# Mutating a minibinder around a tryptophan in prefoldin subunit 2

A tryptophan sits on a strand of prefoldin subunit 2 from Blepharisma stoltei, offering a broad aromatic face to our helical, 86-residue minibinder. Every structure and binding change here is a computational prediction, with no experiment behind it.

Target: MTEQAQQRYYQLRQEYGGVLGKITEFESEKREHLIVLENLRKVEPTRRCWRLVGDALVEKQVSEIIPALEQQCGNMDQVMEALFKKLKETEGELRQLEQLLGVKTDIKQTEPQPTQQKSSGVLVSS

Starting binder: GSEEKLEAVEEKLEAFFEGLEEEVDELIEEGGPEEARALVLIAIMLKIFDIIEEAEVEDPDDEEYIKRVIKRLIRKLRRYIRRRIQ

Co-folded model of the target and the binder:
Amino acid sequence: MTEQAQQRYYQLRQEYGGVLGKITEFESEKREHLIVLENLRKVEPTRRCWRLVGDALVEKQVSEIIPALEQQCGNMDQVMEALFKKLKETEGELRQLEQLLGVKTDIKQTEPQPTQQKSSGVLVSS
Amino acid sequence: GSEEKLEAVEEKLEAFFEGLEEEVDELIEEGGPEEARALVLIAIMLKIFDIIEEAEVEDPDDEEYIKRVIKRLIRKLRRYIRRRIQ
Repeated sequence: MTEQAQQRYYQLRQEYGGVLGKITEFESEKREHLIVLENLRKVEPTRRCWRLVGDALVEKQVSEIIPALEQQCGNMDQVMEALFKKLKETEGELRQLEQLLGVKTDIKQTEPQPTQQKSSGVLVSS
Repeated sequence: GSEEKLEAVEEKLEAFFEGLEEEVDELIEEGGPEEARALVLIAIMLKIFDIIEEAEVEDPDDEEYIKRVIKRLIRKLRRYIRRRIQ
């Protein structure tokens, strides 16, 4: 009973950290793509360049690469939306177990603004 | 002939990638790992293309060889960046 709830609590704390880590990775990759997009929008649309797709170098014009990168950013947003939902569900379950166990949470609440947002990841100093 | 041209292109590519490592180090130290990775992508897309066009490699087999060299150098640089950011 209480022993099973305590085991679930520690399992969920690990899951929470893992999901948050994935969100942080996607946010970093999206920022990288946004910087690339900002620079490509200043280049002649017909300039020839290479796009790296997996391990393949595919010749494209800048005008062809920009919408592909924008689509990648949109796909990352969809994945991050699902991860944020899972993070909130995990946080909610942790709070219920915390009340049951009388344990004080040290997990910061997830309150990221999802629009044009900066990362709101949890920093653990020491 | 053709072998000398390929060796010259490969040397230019290696020197270019060594220069990219230096720029990546500076950007990471200035607090921009996303900027460093973006620089690498922009360089791959645009500057490497200029190097290949300047060399005027026309033989399809030579083009494929150079593409393999570029992919090897990209993988090396990506591993370098991952180690620096971790």

That tryptophan is the target's W50, flanked by R47, R48 and C49. Nearby, a target helix presents polar S28, R31 and E32, then greasy I35, V36 and L40. The binder's second helix spans both regions, and its third reaches W50 and the residues just beyond.

Each round mutates the baseline, the best binder so far.

## Round 1: M45→F

Q: Could you tell me whether M45→F improves predicted affinity?

A: No, predicted affinity is steady, so the baseline stays. M45, in the binder's second helix, packs against target V36, L40 and W50. Phenylalanine adds C49, R51 and I65 but loses a backbone hydrogen bond to W50, and the changes may cancel.

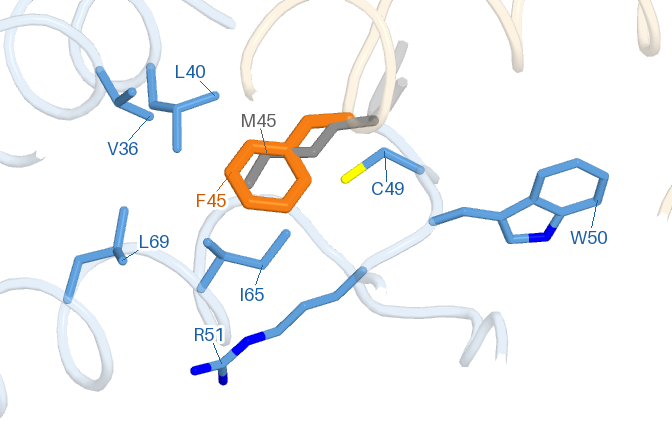
M45→F beside target V36, L40, W50 and I65, with the old side chain gray, the new one orange and target residues blue. Throughout, dashed lines are the polar contacts of just the one model drawn; the text counts only contacts that most of the models share.

## Round 2: M45→L + L46→N

Q: Say whether M45→L + L46→N raises predicted binding.

A: It doesn't; it lowers it, and no reliable pose emerges. Binder L46 had rested against target R47 and C49. Polar asparagine may suit that spot poorly, or branched leucine may fit worse than methionine at 45. The pair is dropped.

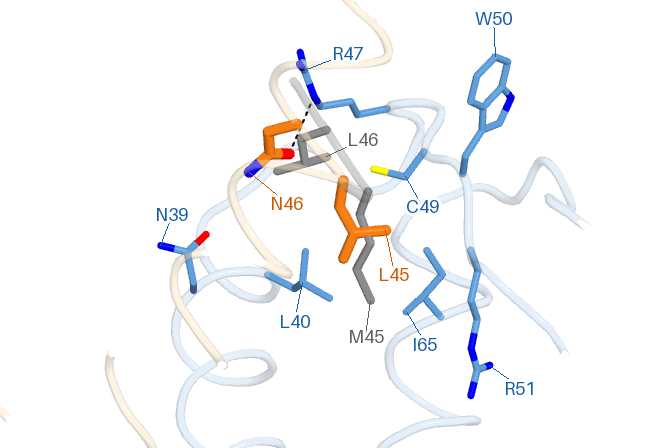
M45→L + L46→N near target L40, R47, C49 and W50.

## Round 3: K71→V

Q: Would K71→V help or hurt the modelled interaction?

A: Help, and it joins the baseline. In the binder's third helix, lysine only grazes target D55, A56 and L57, and valine only grazes L52 and D55. Binder M45 trades target W50 packing for I65, and binder L46 gains a backbone hydrogen bond to R47. The benefit may therefore be indirect.

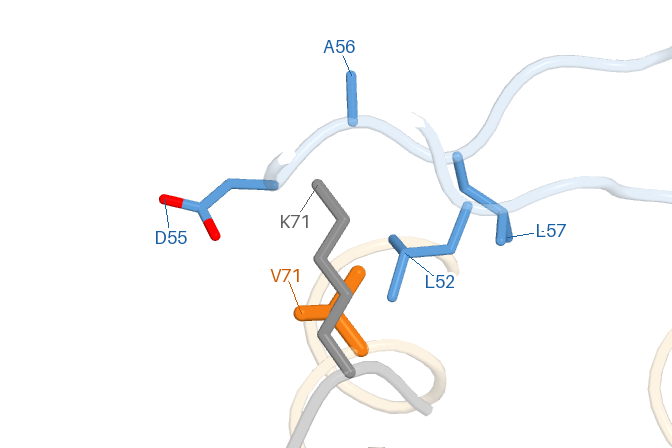
K71→V beside target L52, D55, A56 and L57.

## Round 4: R37→Q

Q: What's the predicted effect of R37→Q on binding?

A: Negative. Binder R37, early in the second helix, hydrogen-bonds to target S28 and forms a salt bridge with E32. Shorter, neutral glutamine still touches E32 but loses both polar links, which probably explains the drop. Arginine stays.

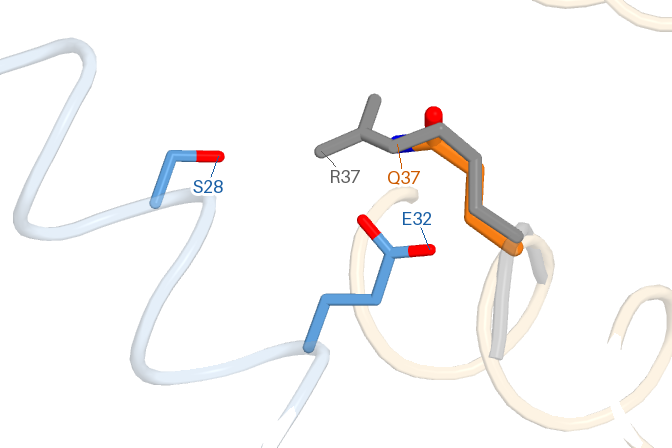
R37→Q facing target S28 and E32.

## Round 5: L39→T

Q: Is it correct that L39→T outperforms the baseline in predicted binding?

A: Incorrect; it is on par, and isn't kept. Binder L39 merely brushes target N39, and threonine makes no lasting contact, so there seems little to lose here.

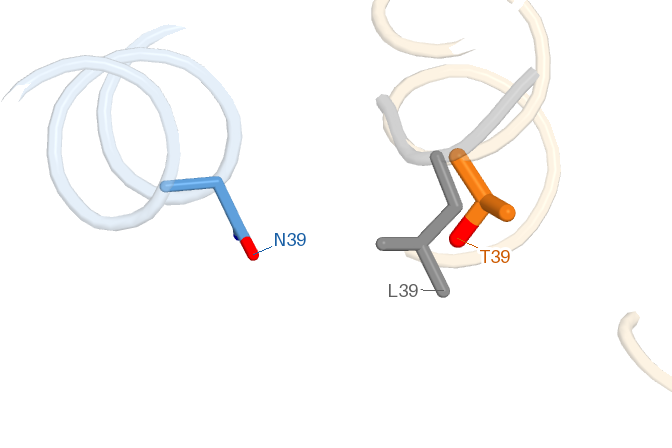
L39→T near target N39.

## Round 6: A38→V

Q: Does A38→V improve expected affinity?

A: No, expected affinity drops sharply, and the pose becomes uncertain. Binder A38 nestles against E32 and I35 on the target helix. Valine's extra methyl groups probably crowd a spot where the helices approach closely. Alanine remains.

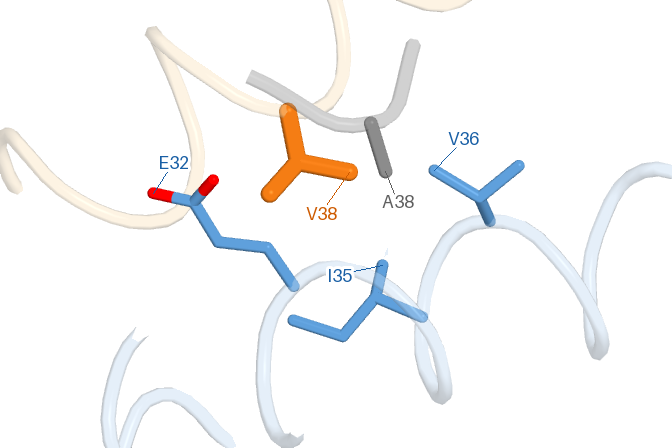
A38→V against target E32, I35 and V36.

## Round 7: L46→R + I70→V

Q: Say whether L46→R + I70→V raises computed binding.

A: It doesn't; it lowers it, and both are discarded. The binder shifts, with position 46 leaving target R47 and C49 to form salt bridges with E91 and E98. In the third helix, the shortened residue 70 loses target L57. New charge pairs apparently don't repay the lost fit, though either mutation could be responsible.

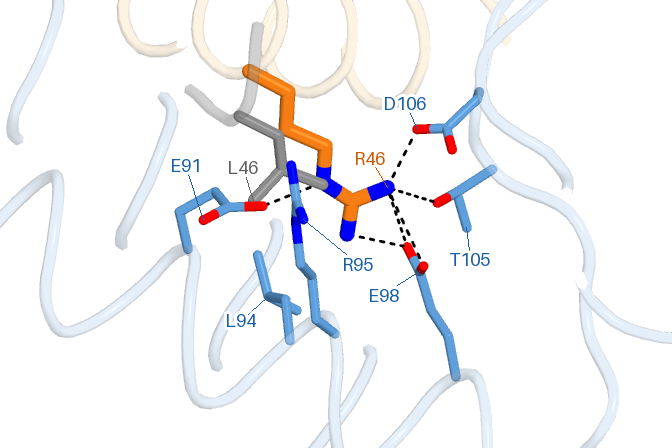
L46→R near target E91 and E98, with the old binder laid onto the new pose.

## Round 8: R37→H + L46→K

Q: Would R37→H + L46→K help or hurt predicted binding?

A: Hurt, badly, leaving no dependable pose and nothing to keep. Histidine probably can't reproduce arginine's salt bridge to target E32, while lysine would put a positive charge beside target R47. Their separate costs are unknown.

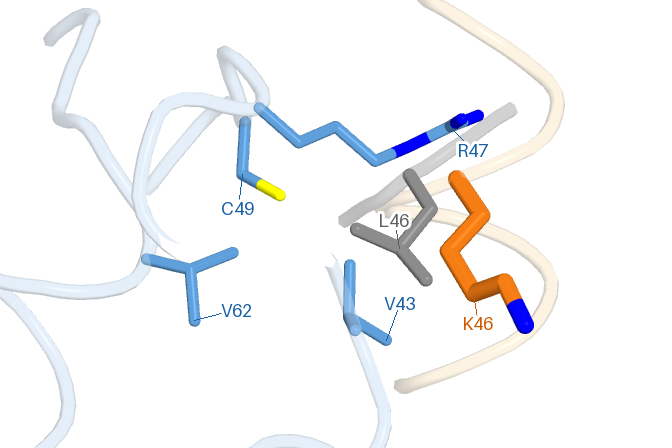
L46→K near target V43, R47 and C49.

## Round 9: F49→Y

Q: What's the modelled effect of F49→Y on binding?

A: Neutral, so the baseline holds. Binder F49, late in the second helix, lies against target R48, W50 and E59. Tyrosine keeps these, touches C49 and hydrogen-bonds to E59, while binder M45 loses target I65. The new bond may merely replace one with water.

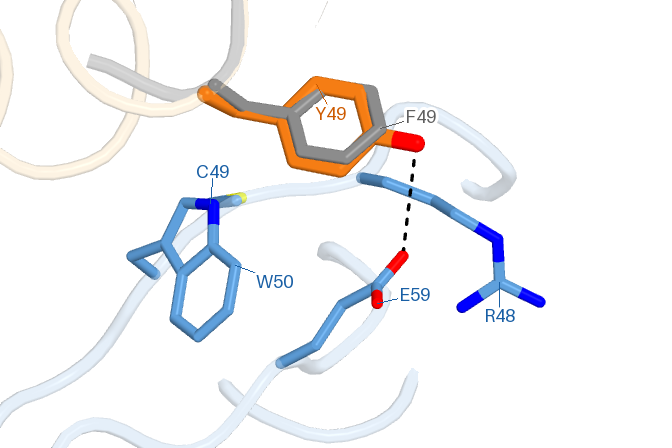
F49→Y beside target R48, C49, W50 and E59.

## Round 10: L41→H

Q: Is it correct that L41→H beats the baseline in predicted binding?

A: Correct, and it is carried forward. Leucine, midway along the second helix, only skims target E32 and V36, whereas histidine settles against V36. Binder R37 gains a hydrogen bond to the target's S28 backbone, and binder M45 regains W50. The ring may seat the helix better, although A38 loses target E32 and L46 loses its backbone bond.

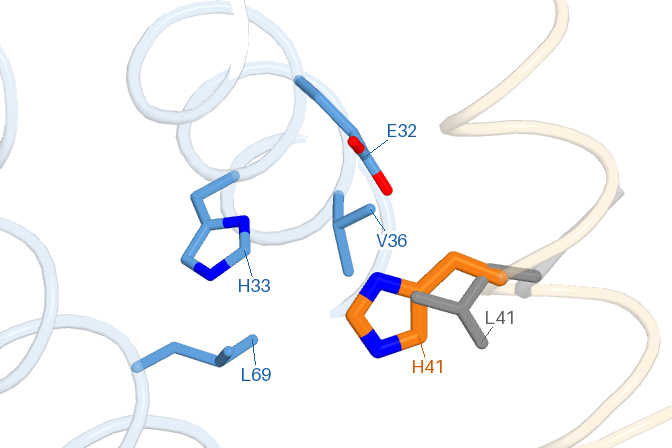
L41→H near target E32, H33 and V36.

## Round 11: E53→D

Q: Could you tell me whether E53→D improves computed affinity?

A: No, computed affinity drops, and glutamate stays. Both acids form a salt bridge from the binder's second helix to target R48. Shorter aspartate may have to pull the helix along to do so, which would fit binder M45 losing its packing against target W50.

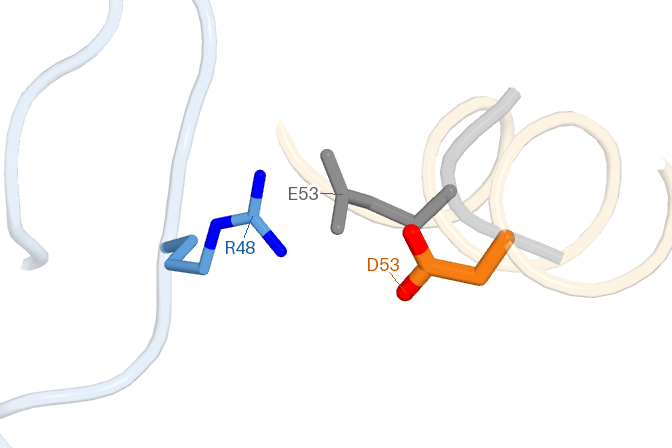
E53→D facing target R48.

## Round 12: A38→Y + I52→L

Q: Say whether A38→Y + I52→L raises expected binding.

A: It doesn't; it lowers it steeply, with no trustworthy pose, and is set aside. Tyrosine is far bulkier than the valine already tried opposite target I35, so crowding is plausible. Reshaping binder I52, which touches target W50, could also contribute.

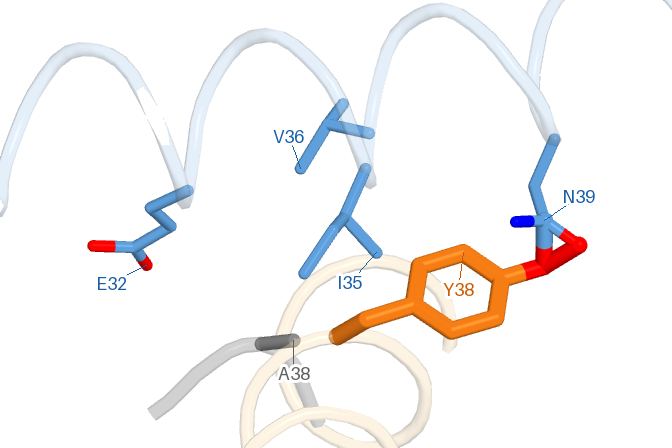
A38→Y against target E32, I35, V36 and N39.

## Round 13: L46→V

Q: Would L46→V help or hurt the predicted interaction?

A: Hurt, so leucine stays. Both side chains pack against target R47, and the contacts don't explain the loss. Valine's shorter reach or weaker preference for helices might.

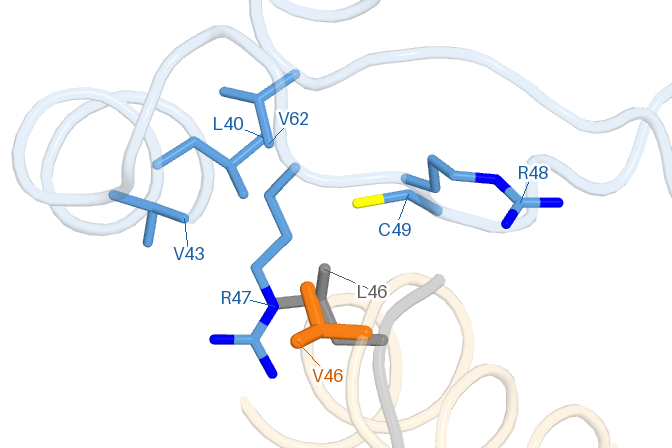
L46→V near target V43, R47 and C49.

## Round 14: E35→D + I70→R

Q: How does E35→D + I70→R affect predicted binding?

A: Negatively, by a wide margin, and the pose is unresolved. Binder E35 had leaned on target I35, and binder I70 on W50 and L57. Aspartate offers less carbon surface, while arginine brings charge to a greasy patch. Either could matter, and neither is kept.

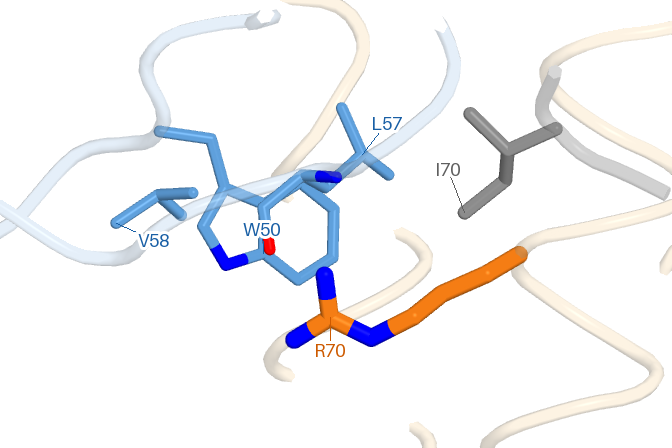
I70→R near target W50, L57 and V58, with the variant laid onto the earlier design's pose.

## Round 15: A38→S + M45→K

Q: Is it correct that A38→S + M45→K outperforms the baseline in modelled binding?

A: Incorrect; it falls far short, yields no convincing pose and is dropped. Lysine would bury a charge among target L40, W50 and I65, and serine would put a hydroxyl against target I35. Both seem unfavorable, but this round can't separate them.

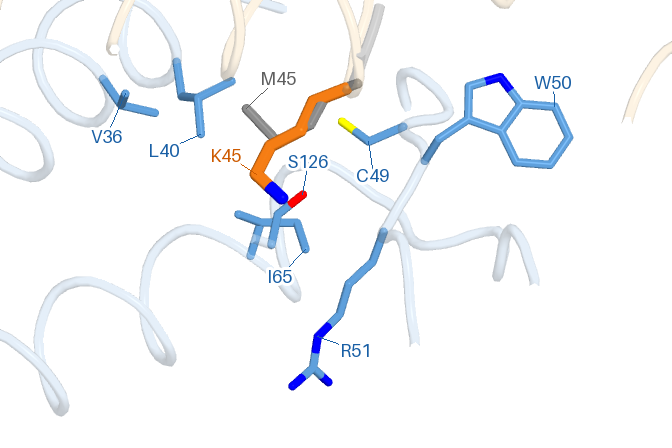
M45→K among target V36, L40, W50 and I65.

## Round 16: A38→I + E53→Q

Q: Does A38→I + E53→Q improve predicted affinity?

A: No, predicted affinity plunges, and no clear pose remains. Isoleucine likely crowds target I35, as valine seemed to, while glutamine removes the charge that pairs with target R48. The baseline stands.

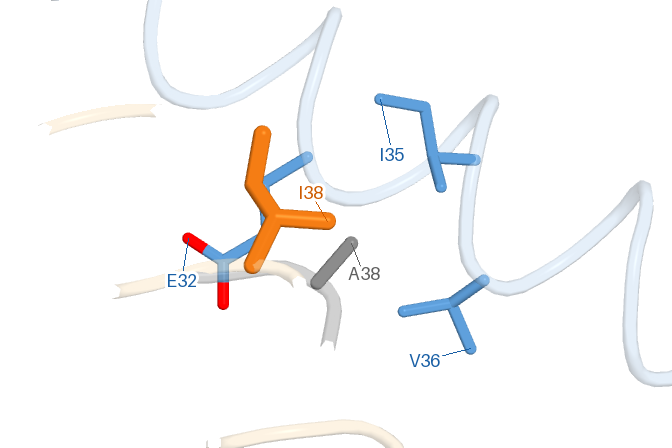
A38→I against target E32, I35 and V36.

## Round 17: I42→F

Q: Say whether I42→F raises modelled binding.

A: It doesn't; it lowers it, so isoleucine stays. Binder I42 packs against target V36 and N39. Phenylalanine keeps N39 but swaps V36 for L40 and V43. Binder R37 loses its bond to the target's S28 backbone and binder M45 loses W50, suggesting that the ring nudges the helix out of place.

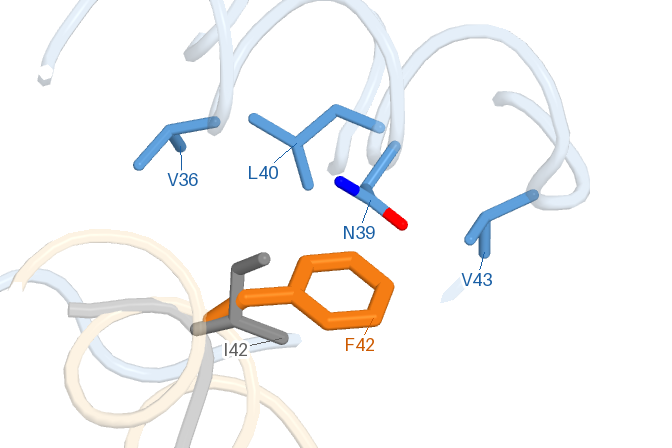
I42→F beside target V36, N39, L40 and V43.

## Round 18: F16→Y + F49→P

Q: Would F16→Y + F49→P help or hurt expected binding?

A: Help, and both enter the baseline. Position 16, in the binder's first helix, makes no lasting target contact either way. Proline at 49 keeps target W50 but gives up R48, C49 and E59. Meanwhile, binder V71 packs against target L52 and L57, and binder M45 trades W50 packing for C49. Proline often bends helices and might reseat this one, but neither mutation is tested alone.

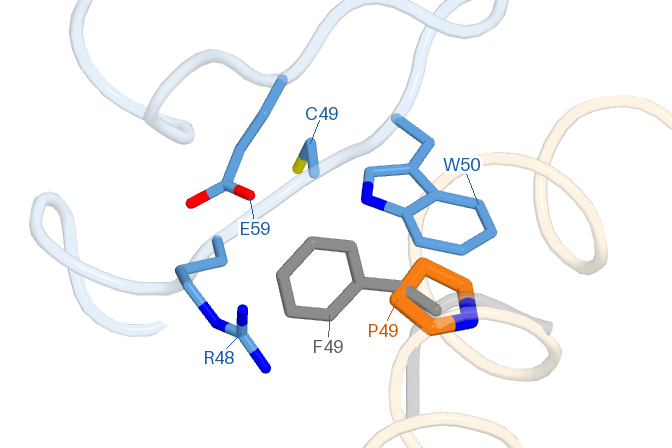
F49→P beside target R48, C49, W50 and E59.

## Round 19: H41→L + M45→V

Q: What's the predicted effect of H41→L + M45→V on binding?

A: Negative, strongly so, and neither is kept. Leucine touches target E32 and V36 but undoes an earlier gain. Valine at 45 keeps target L40, C49 and I65, yet loses V36 and the backbone bond to W50. Binder R37 loses its S28 backbone bond, and binder V71 loses target L52. The two mutations may share the cost.

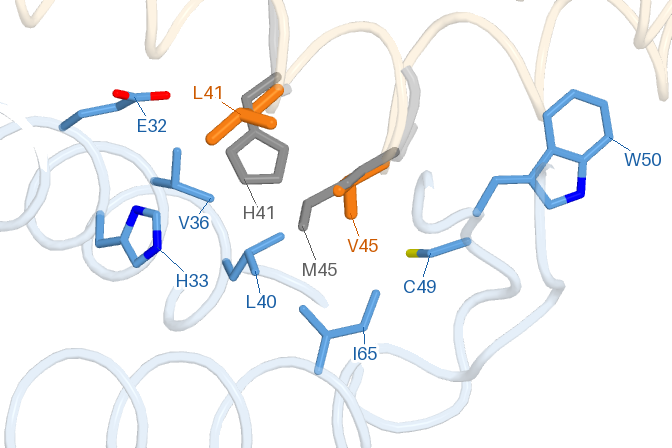
H41→L + M45→V near target E32, V36, L40, C49 and W50.

## The resulting binder

The best design comes from round 18 and carries F16→Y + L41→H + F49→P + K71→V. Its predicted binding is far better than the starting binder's, and its interface is modelled with confidence.

Final binder: GSEEKLEAVEEKLEAYFEGLEEEVDELIEEGGPEEARALVHIAIMLKIPDIIEEAEVEDPDDEEYIKRVIVRLIRKLRRYIRRRIQ

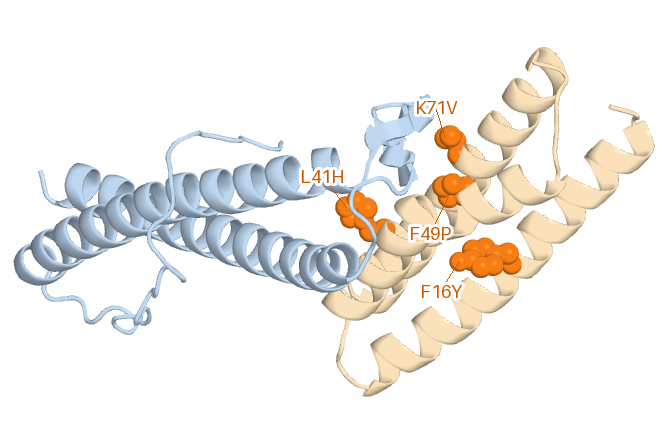
The whole final complex, with the target pale blue, the binder pale orange and side chains that differ from the start as orange spheres.

## What this target wants

The predictions favor nonpolar cover for target W50, supplied by binder I48, P49, I52, I70 and the carbon chain of K67, with V71 against target L52 and L57. The proline's support comes only in combination with Y16.

Along the target helix and toward the strand, they favor tiny alanine at binder position 38, histidine at 41, isoleucine at 42 and leucine at 46. Position 45 appears to need a large hydrophobic side chain, with methionine and phenylalanine about equal.

Around the rim, the modelled binder matches charges: E34 with target R31, R37 with E32, D50 with R47, E53 with R48 and R75 with D55. Of these, positions 37 and 53 are tested, and they favor long arginine and glutamate.

The predictions argue against added bulk at binder positions 38 and 42, and against shortening 37, 46 or 53. Charges at 45, 46 and 70 also look unfavorable, though that evidence comes only from paired mutations.